The target is the cyclophilin TM1367-like domain-containing protein.

Target sequence: MRIKLIFDEKEEVLAELFDTGCAKAIYDILPIEANLNTWGDEFYFSIPLEYPLDETATLKVKAGDIGYWPPGKAMAIFFGPTPASVDENPVPASEVNIIGRLLEDPAKLKKFKKFKKIKIVSL

Starting nanobody, numbered sequentially along the chain: EVQLVESGGGLVQPGRSLTLSCAASGFTIDDIFTGWYRQAPGKQRELVAAIYKKKYITADSVKGRFTISRDNAKNSIYLQMNSLRPEDTALYYCAAFDIFPGESYWGQGTQVTVSS

In silico complex, binder last:
Amino acid sequence: MRIKLIFDEKEEVLAELFDTGCAKAIYDILPIEANLNTWGDEFYFSIPLEYPLDETATLKVKAGDIGYWPPGKAMAIFFGPTPASVDENPVPASEVNIIGRLLEDPAKLKKFKKFKKIKIVSL
Amino acid sequence: EVQLVESGGGLVQPGRSLTLSCAASGFTIDDIFTGWYRQAPGKQRELVAAIYKKKYITADSVKGRFTISRDNAKNSIYLQMNSLRPEDTALYYCAAFDIFPGESYWGQGTQVTVSS
Repeated sequence: MRIKLIFDEKEEVLAELFDTGCAKAIYDILPIEANLNTWGDEFYFSIPLEYPLDETATLKVKAGDIGYWPPGKAMAIFFGPTPASVDENPVPASEVNIIGRLLEDPAKLKKFKKFKKIKIVSL
Repeated sequence: EVQLVESGGGLVQPGRSLTLSCAASGFTIDDIFTGWYRQAPGKQRELVAAIYKKKYITADSVKGRFTISRDNAKNSIYLQMNSLRPEDTALYYCAAFDIFPGESYWGQGTQVTVSS
């Protein structure tokens, strides 16, 4: 399921949501607008969805992964090391459902940390 | 007001031990991501060890030598540093990360110098 990430109405990034229950539930509530938070090279933001950890739950993520983090009812976008990382790979604070991926180079997002807002739309 | 105050740094010889302390005020540390970071001259700040809930993270470079611990009653975290080496010389920071709103809190740092 193709989506577009829009940062401060200025920069757009293509992504996709997978065919999982959590990913479909997120797709069904698009469009989403949220205040953007950073945690190292991770963007995260609350969404109006409560969903438990599912069969995709993992601590092992890579740059370009999009996750759902139940404790914060949040989507997470990983694009480099986080405060929990010991190398250049991202590490979440706790398990996330893997719900999608970026379709563009994740390193592009390192320049977007100045942005305050994110909008997510279906394509 | 949130504050993190480090103590316990100093000059020590290689092979010796130090314990760093970090006292938190303005929030409780038992349910947020907290940890120790260090920055050597000319280097990027790096994770040394962290705690979140029941999960512990320790950097490979200090694994087996450094141990993070938490005392919820004292609202404090500690870093026990054993078998210190010259390459452990750095400014050591305590940090805490509040998730919503996304706030990062850093202490002032405490210097650890390992030299003959």

All structures and outcomes described here come from computation, not from laboratory measurement.

## Design 1: F97H

The nanobody's F97, in CDR3, rests against target W39 and P83. With histidine in its place, the design is predicted to bind much more weakly, and the starting sequence remains the parent. H97 reaches the same residues, so the cost probably lies in setting a smaller, more polar ring against tryptophan and proline.

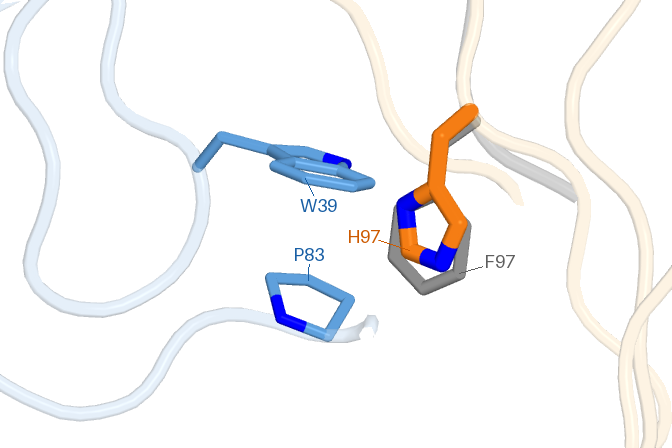
F97H beside target W39 and P83, with the old side chain gray, the new one orange and target residues blue. These views use one predicted model apiece and draw its polar contacts as dashes; the description keeps to bonds found in a majority of the models.

## Design 2: Y52D and K55Q

Both substitutions fall in CDR2, where Y52 lies against target A93 and S94, and K55 only grazes target L59. The predicted effect is strongly negative. The variant cannot be placed reliably on the target, so there are no new contacts to read. I suspect the lost tyrosine ring, but this pair does not separate the two substitutions.

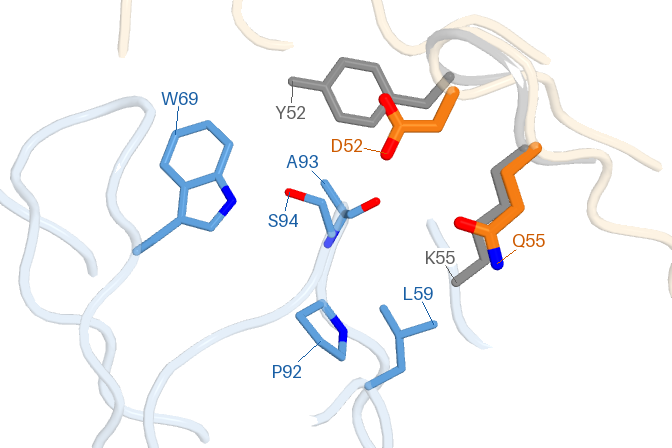
Y52D and K55Q laid onto the parent's pose, with target L59, W69, P92, A93 and S94.

## Design 3: Y52F and G102H

Y52F removes the hydroxyl from the ring beside target A93 and S94. G102H adds a side chain to a CDR3 glycine whose backbone hydrogen-bonds to target N37. Predicted affinity decreases sharply, again without a trustworthy pose. The hydroxyl may matter, or histidine may crowd the loop; either could account for the result.

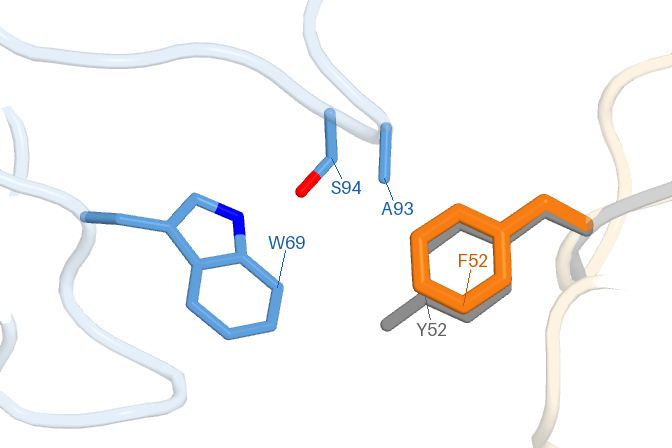
Y52F superimposed on the parent's pose, near target W69, A93 and S94.

## Design 4: I99F

In CDR3, I99 touches target Y44 and W69, and its backbone hydrogen-bonds to that same tyrosine. Phenylalanine here gives a better predicted binder, which becomes the parent.

F99 keeps those interactions and extends to target W39 and A93. The larger ring probably fills this aromatic patch more completely than isoleucine does. There are adjustments elsewhere too: the nanobody's framework Y37 now leans on target P83, while its G102 loses the hydrogen bond to target N37.

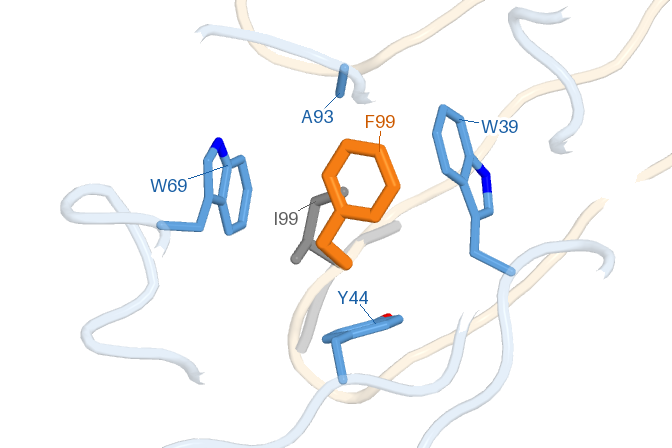
I99F among target W39, Y44, W69 and A93.

## Design 5: I57N

I57, in CDR2, makes a nonpolar contact with target A84. Substituting asparagine leaves predicted affinity essentially unchanged, and the parent is kept. N57 hydrogen-bonds to the backbone of target A84, apparently trading one interaction for another of similar worth once the amide has paid to shed its water.

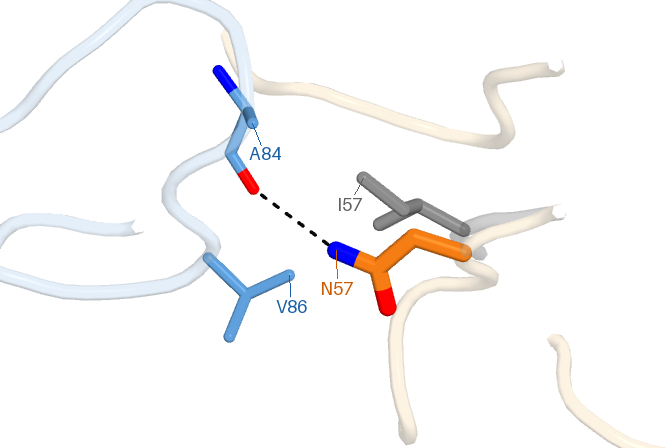
I57N next to target A84 and V86.

## Design 6: Y52D

In the current parent, the Y52 ring meets target W69 as well as A93 and S94. Aspartate, now introduced alone, is predicted to be very harmful, and no dependable pose emerges. A short, charged side chain presumably cannot cover the surface that the ring does. This also suggests that Y52D would suffice to explain design 2.

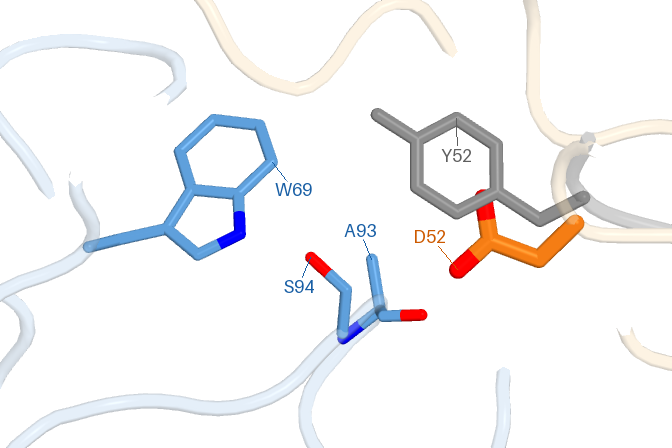
Y52D overlaid on the parent's pose, with target W69, A93 and S94.

## Design 7: I32L and F97H

I32, in CDR1, has no lasting contact with the target, while F97 sits against target W39 and P83. Together, I32L and F97H are predicted to be harmless but bring no gain, so neither is carried forward.

L32 makes no steady contact either. H97 keeps target W39, loses P83 and hydrogen-bonds to Y44. That bond might offer some compensation, but both the parent and the accompanying substitution differ from design 1, so the milder outcome cannot be assigned to one cause.

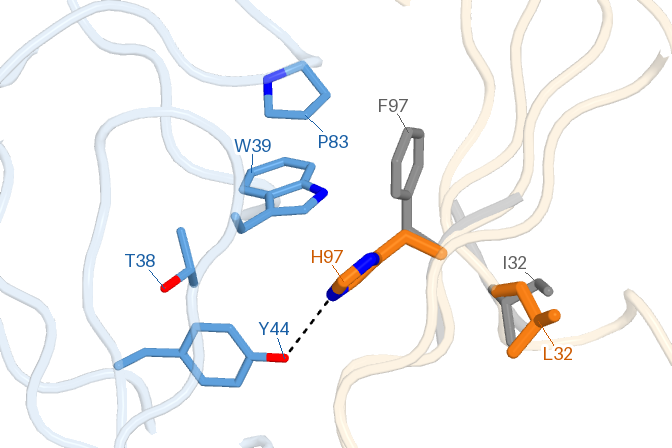
F97H and I32L, shown with target T38, W39, Y44 and P83.

## Design 8: I57N and G102A

I57 contacts target A84, and G102 at this stage only brushes target N37 and Y44. With asparagine at 57 and alanine at 102, the nanobody is predicted to bind more tightly. Both substitutions join I99F in the new parent.

N57 again hydrogen-bonds to the backbone of target A84, and A102 settles against target N37. Since I57N alone is neutral on the same parent, the gain points to G102A, although it may need N57 alongside it. The methyl group plausibly fills a small gap, and it may also steady a loop that glycine leaves flexible.

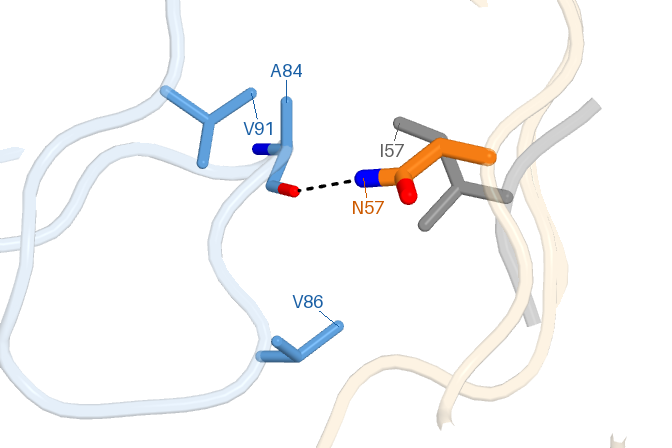
I57N with target A84, V86 and V91.

## Design 9: F97H

F97 still lies against target W39 and P83, and histidine is now tried alone on the updated parent. The result is a much poorer predicted binder. As in design 7, H97 touches target W39 and hydrogen-bonds to Y44 while giving up P83. The nanobody's F33, in CDR1, also loses contact with target A93. The hydrogen bond therefore seems an unreliable replacement for the phenyl ring's nonpolar fit.

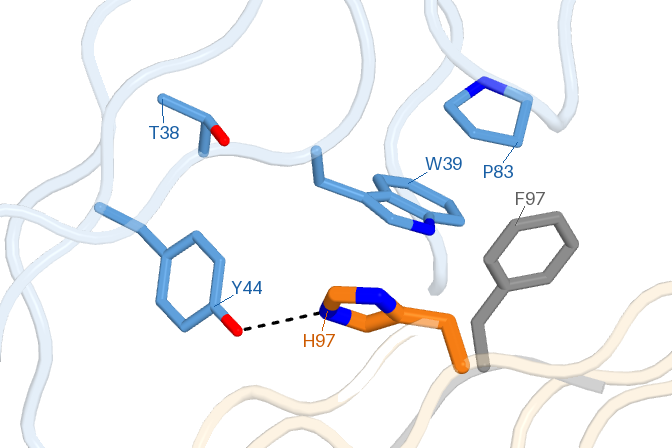
F97H in the company of target T38, W39, Y44 and P83.

## Design 10: F99Y

F99Y adds a hydroxyl to the ring that sits among target W39, Y44, W69 and A93. Predicted affinity decreases, and phenylalanine stays. Y99 retains the aromatic neighbours and the backbone hydrogen bond to target Y44, but no longer touches A93. The hydroxyl gains no hydrogen bond to the target and may nudge the ring out of its preferred position.

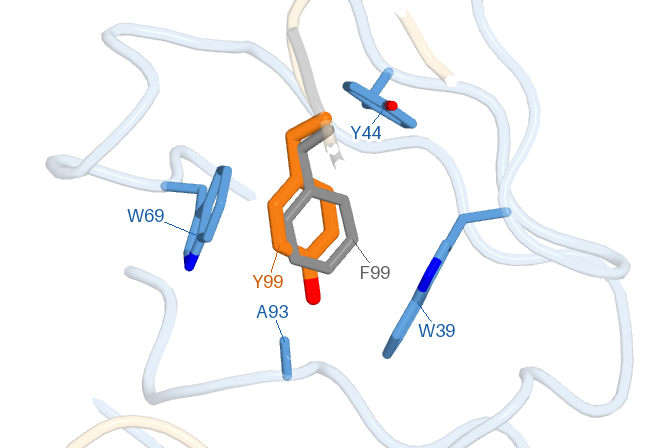
F99Y surrounded by target W39, Y44, W69 and A93.

## Design 11: F97N

Here a small amide replaces the F97 ring that spans target W39 and P83. The design is predicted to bind far more weakly than the parent. N97 touches target W39 and hydrogen-bonds to it, but the contact with P83 is gone. Once more, a polar bond appears not to repay the loss of hydrophobic surface.

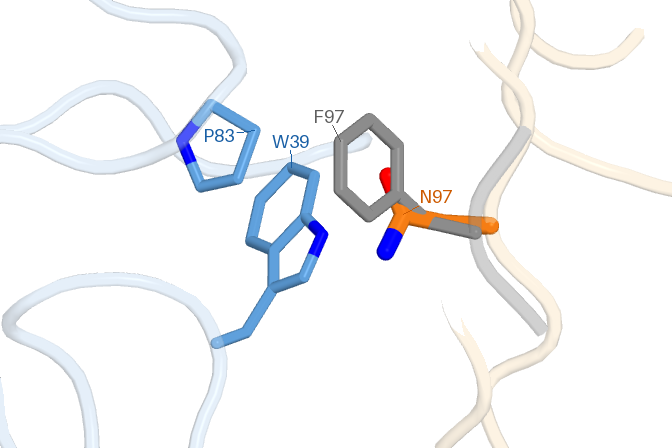
F97N beside target W39 and P83.

## Design 12: T58Y

T58, in CDR2, makes no persistent contact with the target. The predicted effect of tyrosine here is neutral, and the parent stands. Y58 just skims target V86, probably too lightly for the extra bulk to contribute.

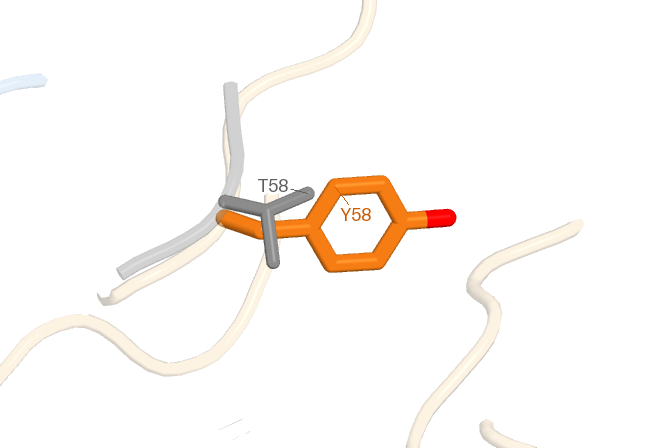
T58Y, with no target residue near enough to be drawn.

## Design 13: S104D

S104D puts a negative charge at a CDR3 position that has no steady partner on the target. It is predicted to be harmless, though it is not adopted. D104 finds no partner either, which likely explains why the charge matters so little.

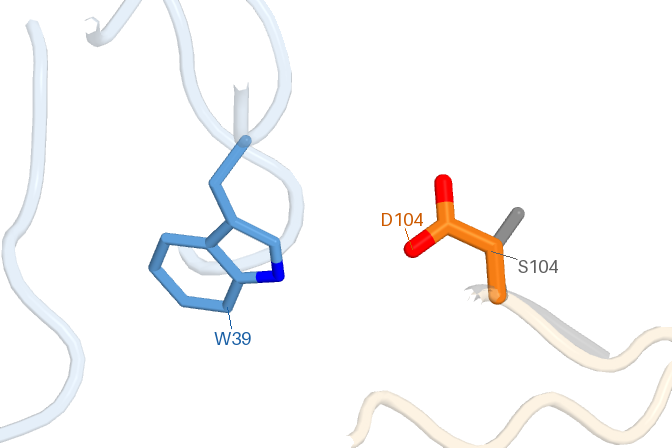
S104D, shown with target W39.

## Design 14: K53G

K53 neighbours Y52 in CDR2 but does not engage the target consistently. Cutting it back to glycine leaves predicted binding about where it is, and the parent keeps its lysine. G53 forms no stable contact, and the modelled interface seems indifferent to both the lost charge and the added backbone freedom.

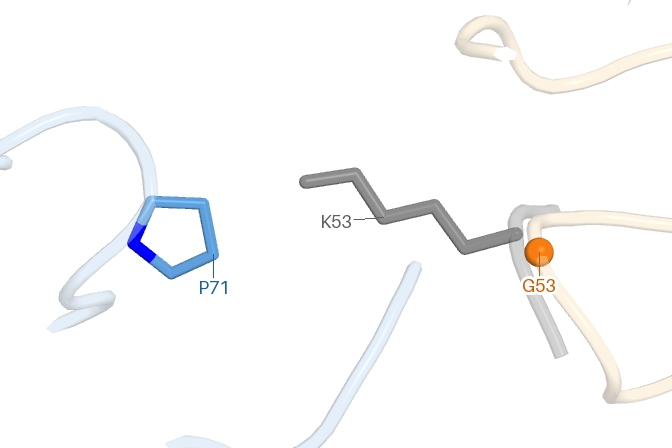
K53G, shown with target P71.

## Design 15: Y56L

Y56 is another CDR2 residue without a sustained target contact. The leucine variant is neither a better nor a poorer predicted binder, and it is not retained. L56 also makes no regular contact, so the ring at 56 appears dispensable, in contrast to the one at 52.

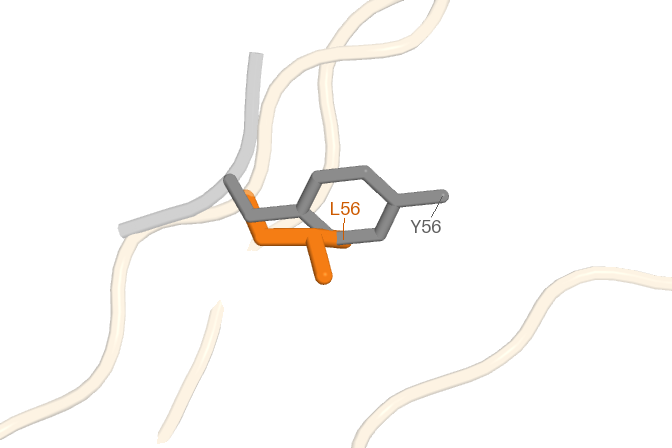
Y56L, with no target residue within drawing distance.

## Design 16: T58Y and F97H

This design pairs tyrosine at T58, which has no steady target contact, with histidine at F97, which meets target W39 and P83. The combination is predicted to be harmful, and the parent is unchanged.

Y58 grazes target V86, while H97 touches target W39, hydrogen-bonds to Y44 and loses P83. On this parent T58Y alone is neutral and F97H alone is very costly, so histidine is the likely cause. The contacts do not clearly explain why the loss is smaller than in design 9.

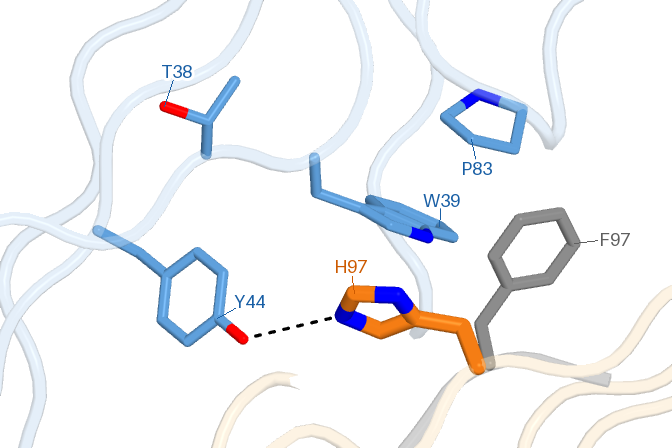
F97H near target T38, W39, Y44 and P83.

## The final design and what the target favors

The best overall is design 8, which carries I57N, I99F and G102A and is predicted to bind much more tightly than the starting nanobody. Its interface is modelled with confidence.

Final sequence: EVQLVESGGGLVQPGRSLTLSCAASGFTIDDIFTGWYRQAPGKQRELVAAIYKKKYNTADSVKGRFTISRDNAKNSIYLQMNSLRPEDTALYYCAAFDFFPAESYWGQGTQVTVSS

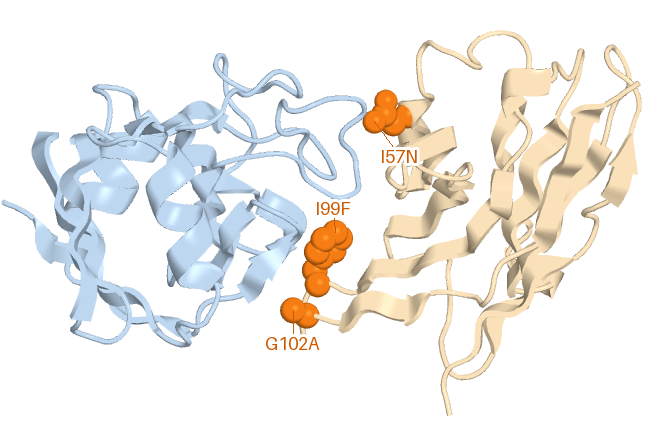
The whole final complex, with the target pale blue, the nanobody pale orange and the side chains changed by I57N, I99F and G102A as orange spheres.

The predictions favor aromatic rings against the target's W39, Y44, W69 and P83. At nanobody position 99, phenylalanine does better than either isoleucine or tyrosine. Phenylalanine is also preferred at 97, where it bridges target W39 and P83, and tyrosine is worth keeping at 52, against target W69, A93 and S94. The nanobody's F33, Y37 and L47 cover the target's P83–A84 loop, and its F100 meets target Y44 and G72, although no substitution tests these positions.

Around that core, the models favor a small side chain at 102, with alanine against target N37, paired with an asparagine at 57 that bonds to the backbone of target A84. The substitutions tried at nanobody positions 53, 56, 58 and 104 make little predicted difference.

The main thing to avoid is added polarity in the nanobody's aromatic core: aspartate at 52, a hydroxyl at 99, and asparagine or histidine at 97, the last tolerated only in the design that also carries I32L. In these predictions, a new hydrogen bond at 97 never improves on the phenyl ring it replaces.